# Recognizing a mixed helical surface with a nanobody

A helix that displays hydrocarbon, hydroxyl and carboxylate groups side by side poses an awkward chemical problem: a binder must cover the greasy parts without leaving the polar ones short of partners. Such a helix forms this site on an annelid IRF tryptophan pentad repeat domain-containing protein. All structures and outcomes here are computed, and none has been tested by experiment.

Target sequence: MLLRPWLELHLETGDVPGLEWVDRSRSMFRILWKHRSKGNWTSLHGAVFVEWAKNTGRYSDNMDSRPNYAHLKTRLRCAINKAPDIEEVESLTNMRAYEPFKVYKFLPKPG

Starting nanobody, numbered sequentially along the chain: EVQLVESGGGVVQPGGSLRLSCVASRILSDNDVMAWYRQTPGNQRDWLATIITPRRLVYADSVKGRFTVSRDNAKNTVYLQMNSLRPEDTALYYCRDFNYDYWGQGTLVTVSS

Predicted structure:
Amino acid sequence: MLLRPWLELHLETGDVPGLEWVDRSRSMFRILWKHRSKGNWTSLHGAVFVEWAKNTGRYSDNMDSRPNYAHLKTRLRCAINKAPDIEEVESLTNMRAYEPFKVYKFLPKPG
Amino acid sequence: EVQLVESGGGVVQPGGSLRLSCVASRILSDNDVMAWYRQTPGNQRDWLATIITPRRLVYADSVKGRFTVSRDNAKNTVYLQMNSLRPEDTALYYCRDFNYDYWGQGTLVTVSS
């Protein structure tokens, strides 16, 4: 599944912890963005990165090893940065919050 | 090429029912994620219902209990059963294929007394 339809699916269904709409018009969303080194980090903070990796065939639940969350986070960050129709809303992003998050918005798709 | 063709729209009185169909030009399987949306003039498309698997159906609160999404893979068809229709349900209804990120052209539903 491509990035934007994948995001829209999980934002609509609400089935991925740490991925949610932040506005009533459903044009902006946030992603939990906590470093694994934080003392209150749990696997829920990595859920969005694992689920994206599953969608791209880079991870499965039958793996014996723990996820490399830093790598999976980097993969999603890079995918978003390459997307011409997704933009970070830096004024609403809060990396200093108790639960750090980044806010993004969807732009109109060309065509 | 993936194409989706919606049908079954029309004019119906409040409290009435309609069944919409979405026929895909490809073979559908239980791994295919399909959804229904609607749109009124001047507004963005509103999500209504998604079929993720045969056992996992998700609905927007505005239609929960009135609308039912289903799929017949033998016919490459997704259905939207709409019951207890209201004037605010008047819209152009779209089918979406999430796996290919493709939309149908829509079918018009008018609920009017």

At the outset, the binder's Val33 and Phe98 cover target Met1 and Leu9, while Phe98, Arg96 and Asp101 touch Pro5. Framework residues Tyr37 and Trp47 meet target Glu12, and Val58 rests on target Thr13. Salt bridges join binder Arg56, Arg96 and Asp101 to target Asp15, Glu8 and Lys109, respectively. Each variant is compared with the parent, the best design so far.

## The contacts of CDR2 and CDR3

T50A with R96F scores far below the parent. Binder Thr50 only grazes target Leu9, whereas Arg96 lies against Pro5 and pairs with Glu8. Phenylalanine cannot form that ion pair, a plausible cost, but the variant has no reliable pose from which to read new contacts.

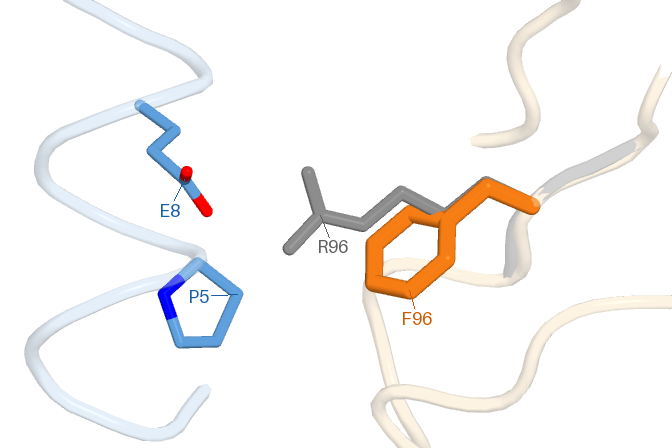
R96F overlaid on the parent's pose near target Pro5 and Glu8, with the old side chain gray, the new one orange and target residues blue. The close-ups each come from a single predicted structure, whose polar contacts are dashed; only those that persist from model to model count as bonds in the text.

V58K with N99Y ranks lower than the parent. Binder Asn99 has no lasting target contact, but Val58 sits against Thr13, where lysine substitutes a flexible, charged chain for a compact nonpolar one. The variant's placement is uncertain.

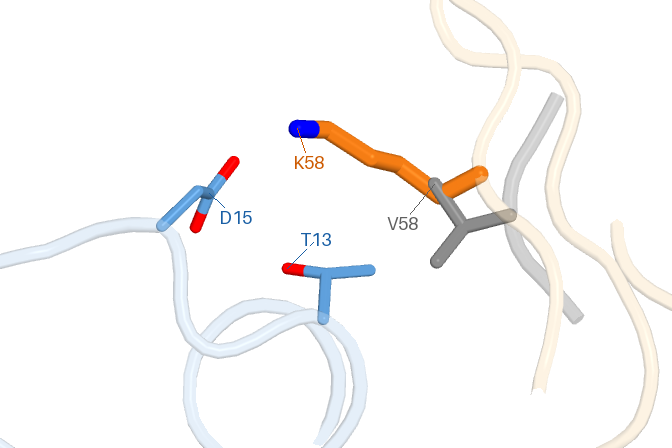
V58K beside target Thr13 and Asp15.

Combining M34L with V58K gives a much poorer predicted binder, again without a dependable pose. Binder Met34 makes no steady contact with the target, so any effect of leucine may come through the nanobody's own packing.

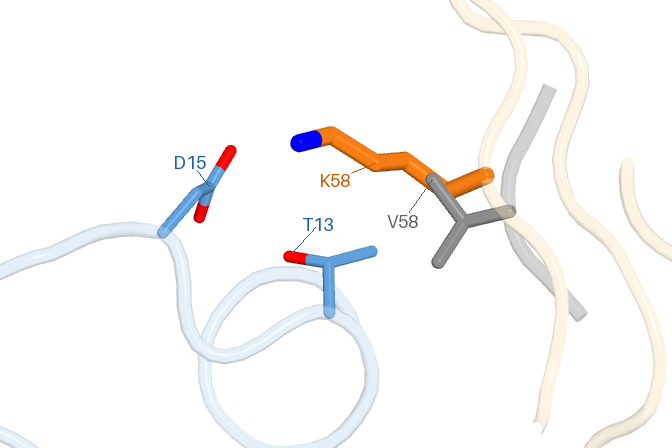
V58K with target Thr13 and Asp15.

V58I with R96I ranks far lower. Isoleucine adds only one carbon at the binder's contact with Thr13, but at position 96 it removes the charge that pairs with target Glu8. The second change looks more disruptive, though no trustworthy complex emerges to confirm this.

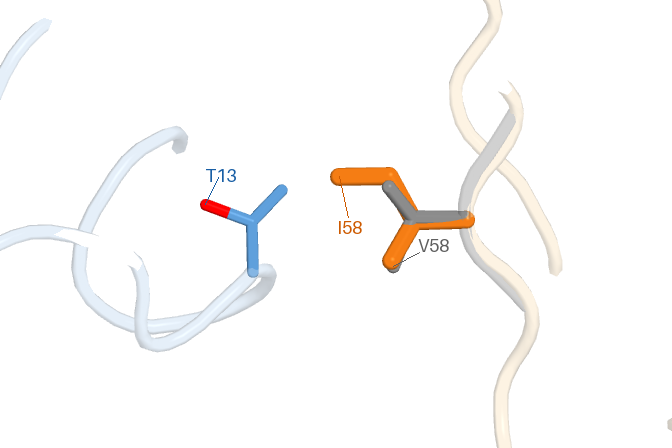
V58I superimposed on the parent's pose at target Thr13.

With R96M and D101T, the design scores well below the parent and has no settled pose. Both binder residues originally touch Pro5, and their replacements cannot form salt bridges to target Glu8 and Lys109. Methionine keeps much of arginine's reach, hinting that length alone is insufficient.

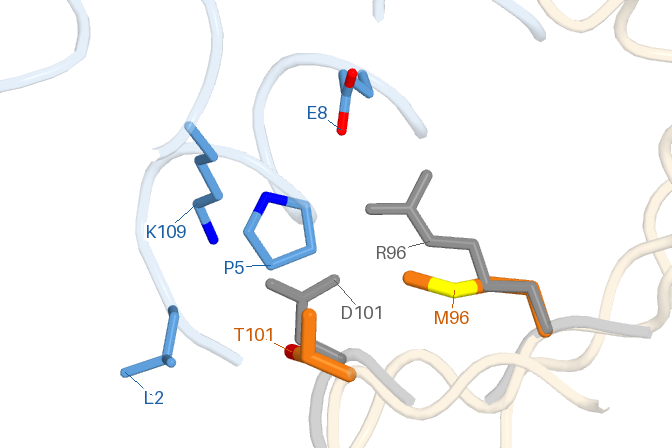
R96M and D101T overlaid on the parent's pose among target Leu2, Pro5, Glu8 and Lys109.

R55N with V58K is a poorer predicted binder whose position is unresolved. Binder Arg55 has no persistent target contact, so suspicion falls again on the loss of valine against Thr13. Target Asp15 is nearby, but nothing shows that lysine benefits from its charge.

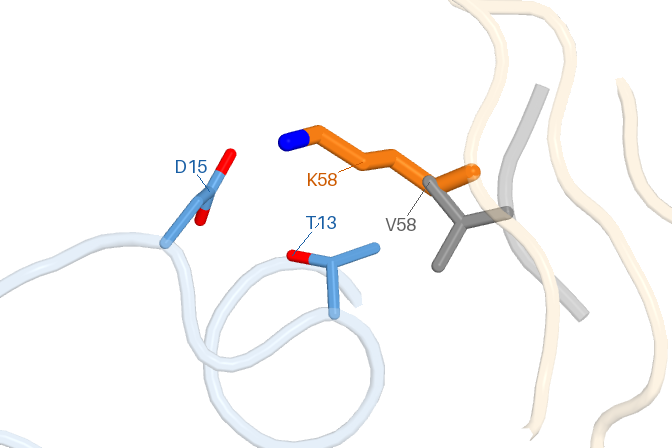
V58K near target Thr13 and Asp15.

## CDR1 and the nonpolar face of the helix

V33A with N99E scores above the parent. Binder Ala33 keeps valine's contact with Leu9 but gives up Met1, while Glu99 brushes Met1 and Pro5. Elsewhere in the binder, Phe98 leaves Met1 and Pro5, Trp47 shifts from Glu12 to Thr13, and Thr50 now packs against Thr13 and hydrogen-bonds to it.

The smaller side chain may let the helix settle differently, although the two substitutions cannot be credited separately. Both carry forward in the new parent.

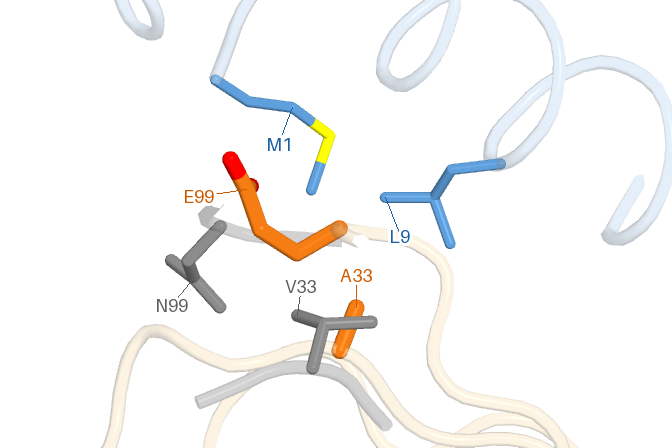
V33A and N99E with target Met1 and Leu9.

T50L with I52L ranks far below this parent and cannot be placed reliably. Binder Ile52 only skims target Leu9, His10, Thr13 and Asp15. Leucine at position 50 is bulkier than threonine and lacks the hydroxyl that bonds to Thr13, which could account for the decline.

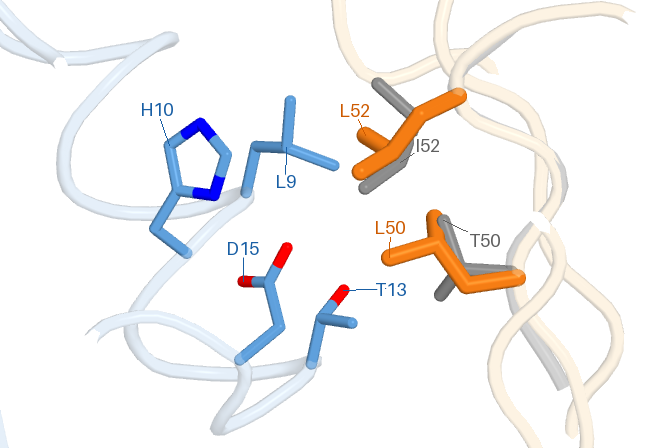
T50L and I52L laid onto the parent's pose beside target Leu9, His10, Thr13 and Asp15.

S29T with N31L is a better predicted binder and becomes the parent. Neither CDR1 position touches the target consistently, before or after, so the contacts do not explain the gain. An effect on loop shape is possible.

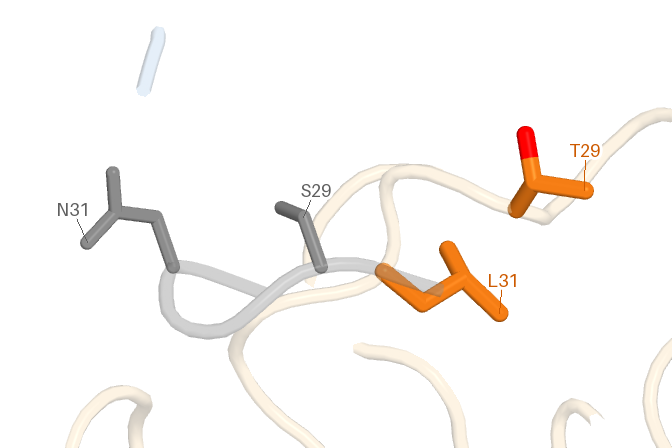
S29T and N31L, with the old binder laid onto the new pose and no target residue close enough to draw.

V58I with F98I scores far below the parent. Binder Val58 still meets Thr13, and Phe98 now spreads across target Glu8, Leu9 and Glu12. A flat ring can cover leucine and the methylene groups of both glutamates, a span that isoleucine probably cannot match. No convincing pose is found for the variant.

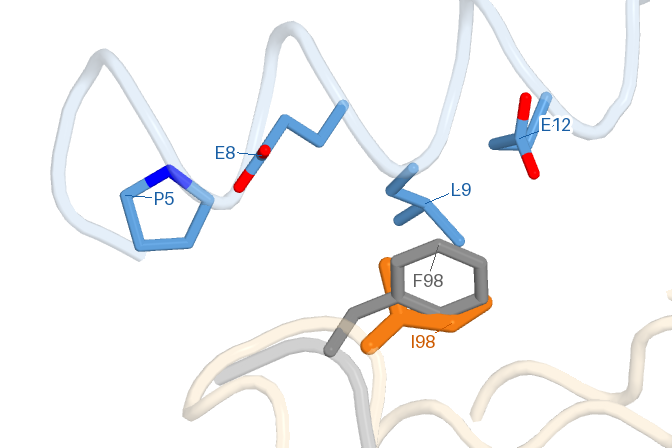
F98I superimposed on the parent's pose near target Pro5, Glu8, Leu9 and Glu12.

## Around target Leu9, Thr13 and Lys109

I52L with D101A ranks lower. At binder position 52, leucine packs against Leu9 just as isoleucine does in the parent. Asp101 bridges to target Lys109 while lying close to the like charge of Glu8, and alanine makes neither contact. Losing the attraction apparently outweighs relieving the repulsion.

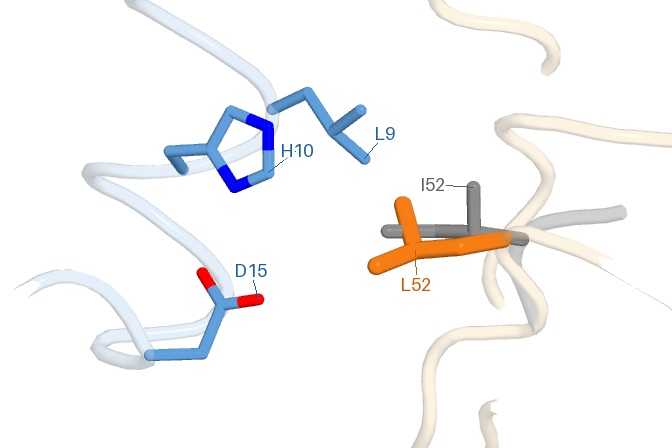
I52L with target Leu9, His10 and Asp15.

I52H with D101N also scores below the parent. Binder His52 maintains contact with Leu9, but Asn101 finds no steady partner on the target. Asparagine has nearly the shape of aspartate, so charge may be what counts here, although histidine could share responsibility.

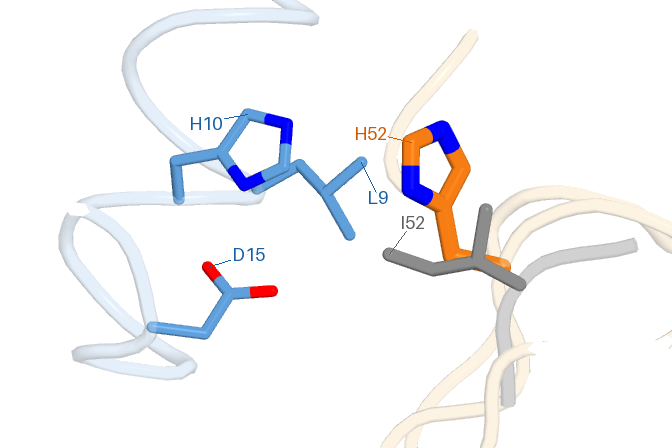
I52H beside target Leu9, His10 and Asp15.

T50V with V58P yields a far poorer predicted binder with an indeterminate pose. Both binder positions contact Thr13 in the parent. Valine mimics threonine's shape without its hydrogen bond, and proline constrains the backbone, so either could spoil the fit.

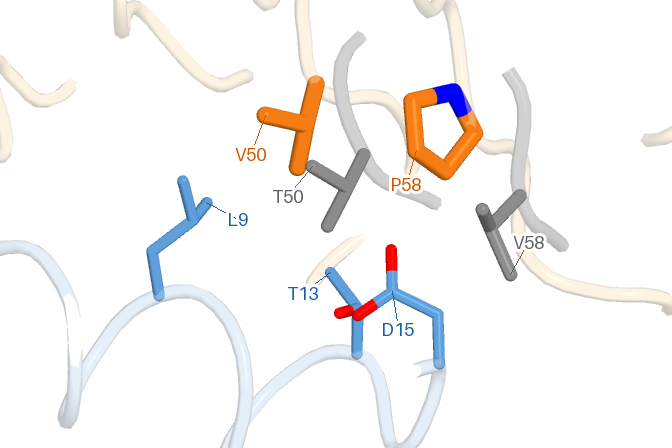
T50V and V58P overlooking target Leu9, Thr13 and Asp15.

A33I with V58K ranks much lower, and its docking is uncertain. Isoleucine adds branched bulk where binder Ala33 meets Leu9, while lysine again replaces the valine against Thr13. Every variant carrying Lys58 so far scores below its parent, making it the readier suspect.

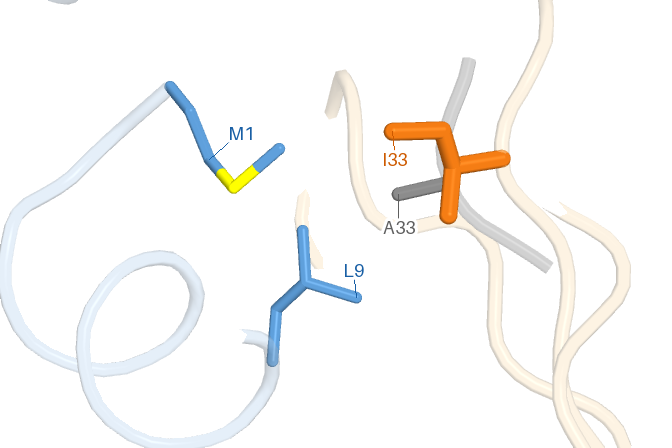
A33I next to target Met1 and Leu9.

A33F with D101E scores about level with the parent, which is retained. Binder Phe33 keeps Leu9 and also reaches Met1, so bulk as such seems tolerated here. Glu101 preserves both the bridge to target Lys109 and the proximity to Glu8, consistent with a need for negative charge more than for an exact length.

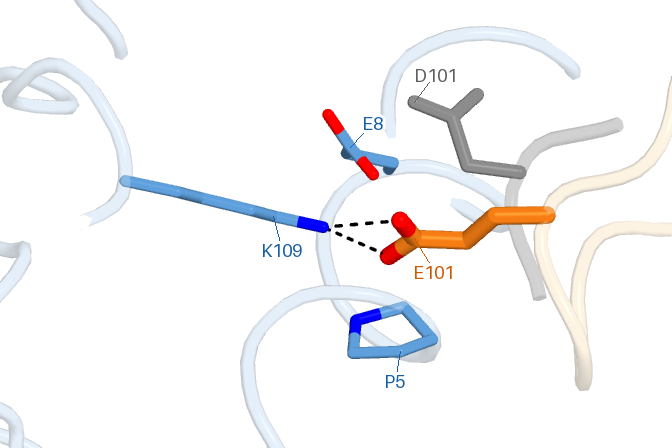
D101E among target Pro5, Glu8 and Lys109.

I52L with T53S ranks higher and is carried forward. Binder Leu52 contacts Leu9 as isoleucine does, and neither Thr53 nor Ser53 engages the target steadily, leaving the gain unexplained by contacts. Leu52 is evidently acceptable, which suggests that its earlier companions, T50L and D101A, were the liabilities.

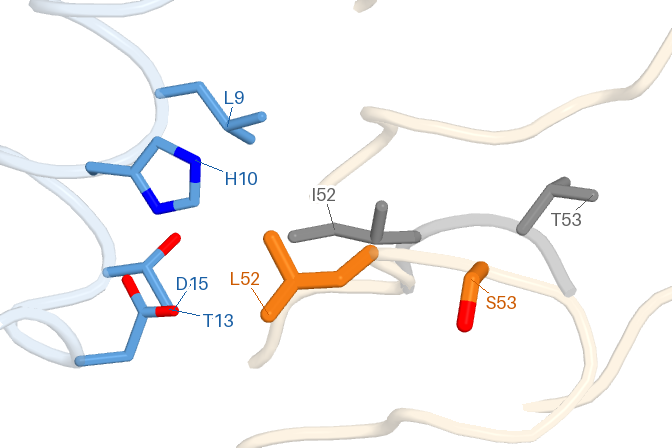
I52L and T53S with target Leu9, His10, Thr13 and Asp15.

## The assembled interface

This last variant is the best overall. It carries S29T, N31L, V33A, I52L, T53S and N99E, ranks far higher than the starting design, and has a confidently modelled interface.

Final sequence: EVQLVESGGGVVQPGGSLRLSCVASRILTDLDAMAWYRQTPGNQRDWLATILSPRRLVYADSVKGRFTVSRDNAKNTVYLQMNSLRPEDTALYYCRDFEYDYWGQGTLVTVSS

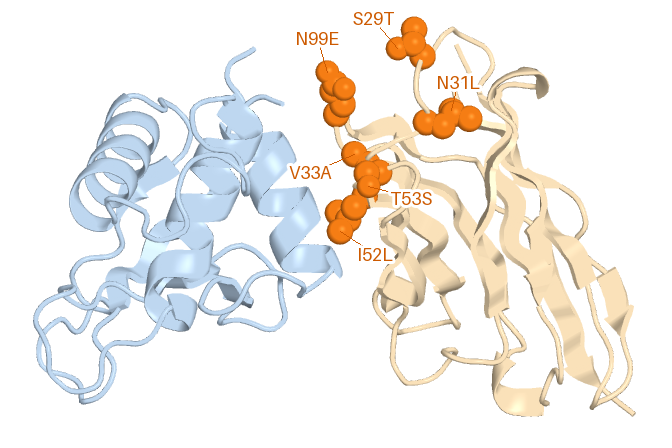
The final complex, with the target pale blue, the binder pale orange and side chains that differ from the start as orange spheres.

## What this target wants

The predictions favor nonpolar cover for target Leu9, supplied by binder Ala33, Leu52 and the broad ring of Phe98. Position 33 appears to accept phenylalanine too. At target Thr13 they favor the hydroxyl of Thr50, supported by compact Val58 and aromatic Trp47. The framework also contributes hydrogen bonds, from Tyr37 to target Glu12 and from Gln44 to the backbone of target Arg24.

Around this center, the predictions favor complementary charges: binder Arg56 for Asp15, an acidic residue at 101 for Lys109, and Arg96 for the helix's glutamates, pairing with Glu8 at the start and Glu12 at the end.

They argue against neutralizing binder positions 96 or 101, removing the hydroxyl at 50, losing the ring at 98, or replacing Val58, where lysine is the most repeated warning. Because substitutions always come in pairs, each of these preferences remains an inference.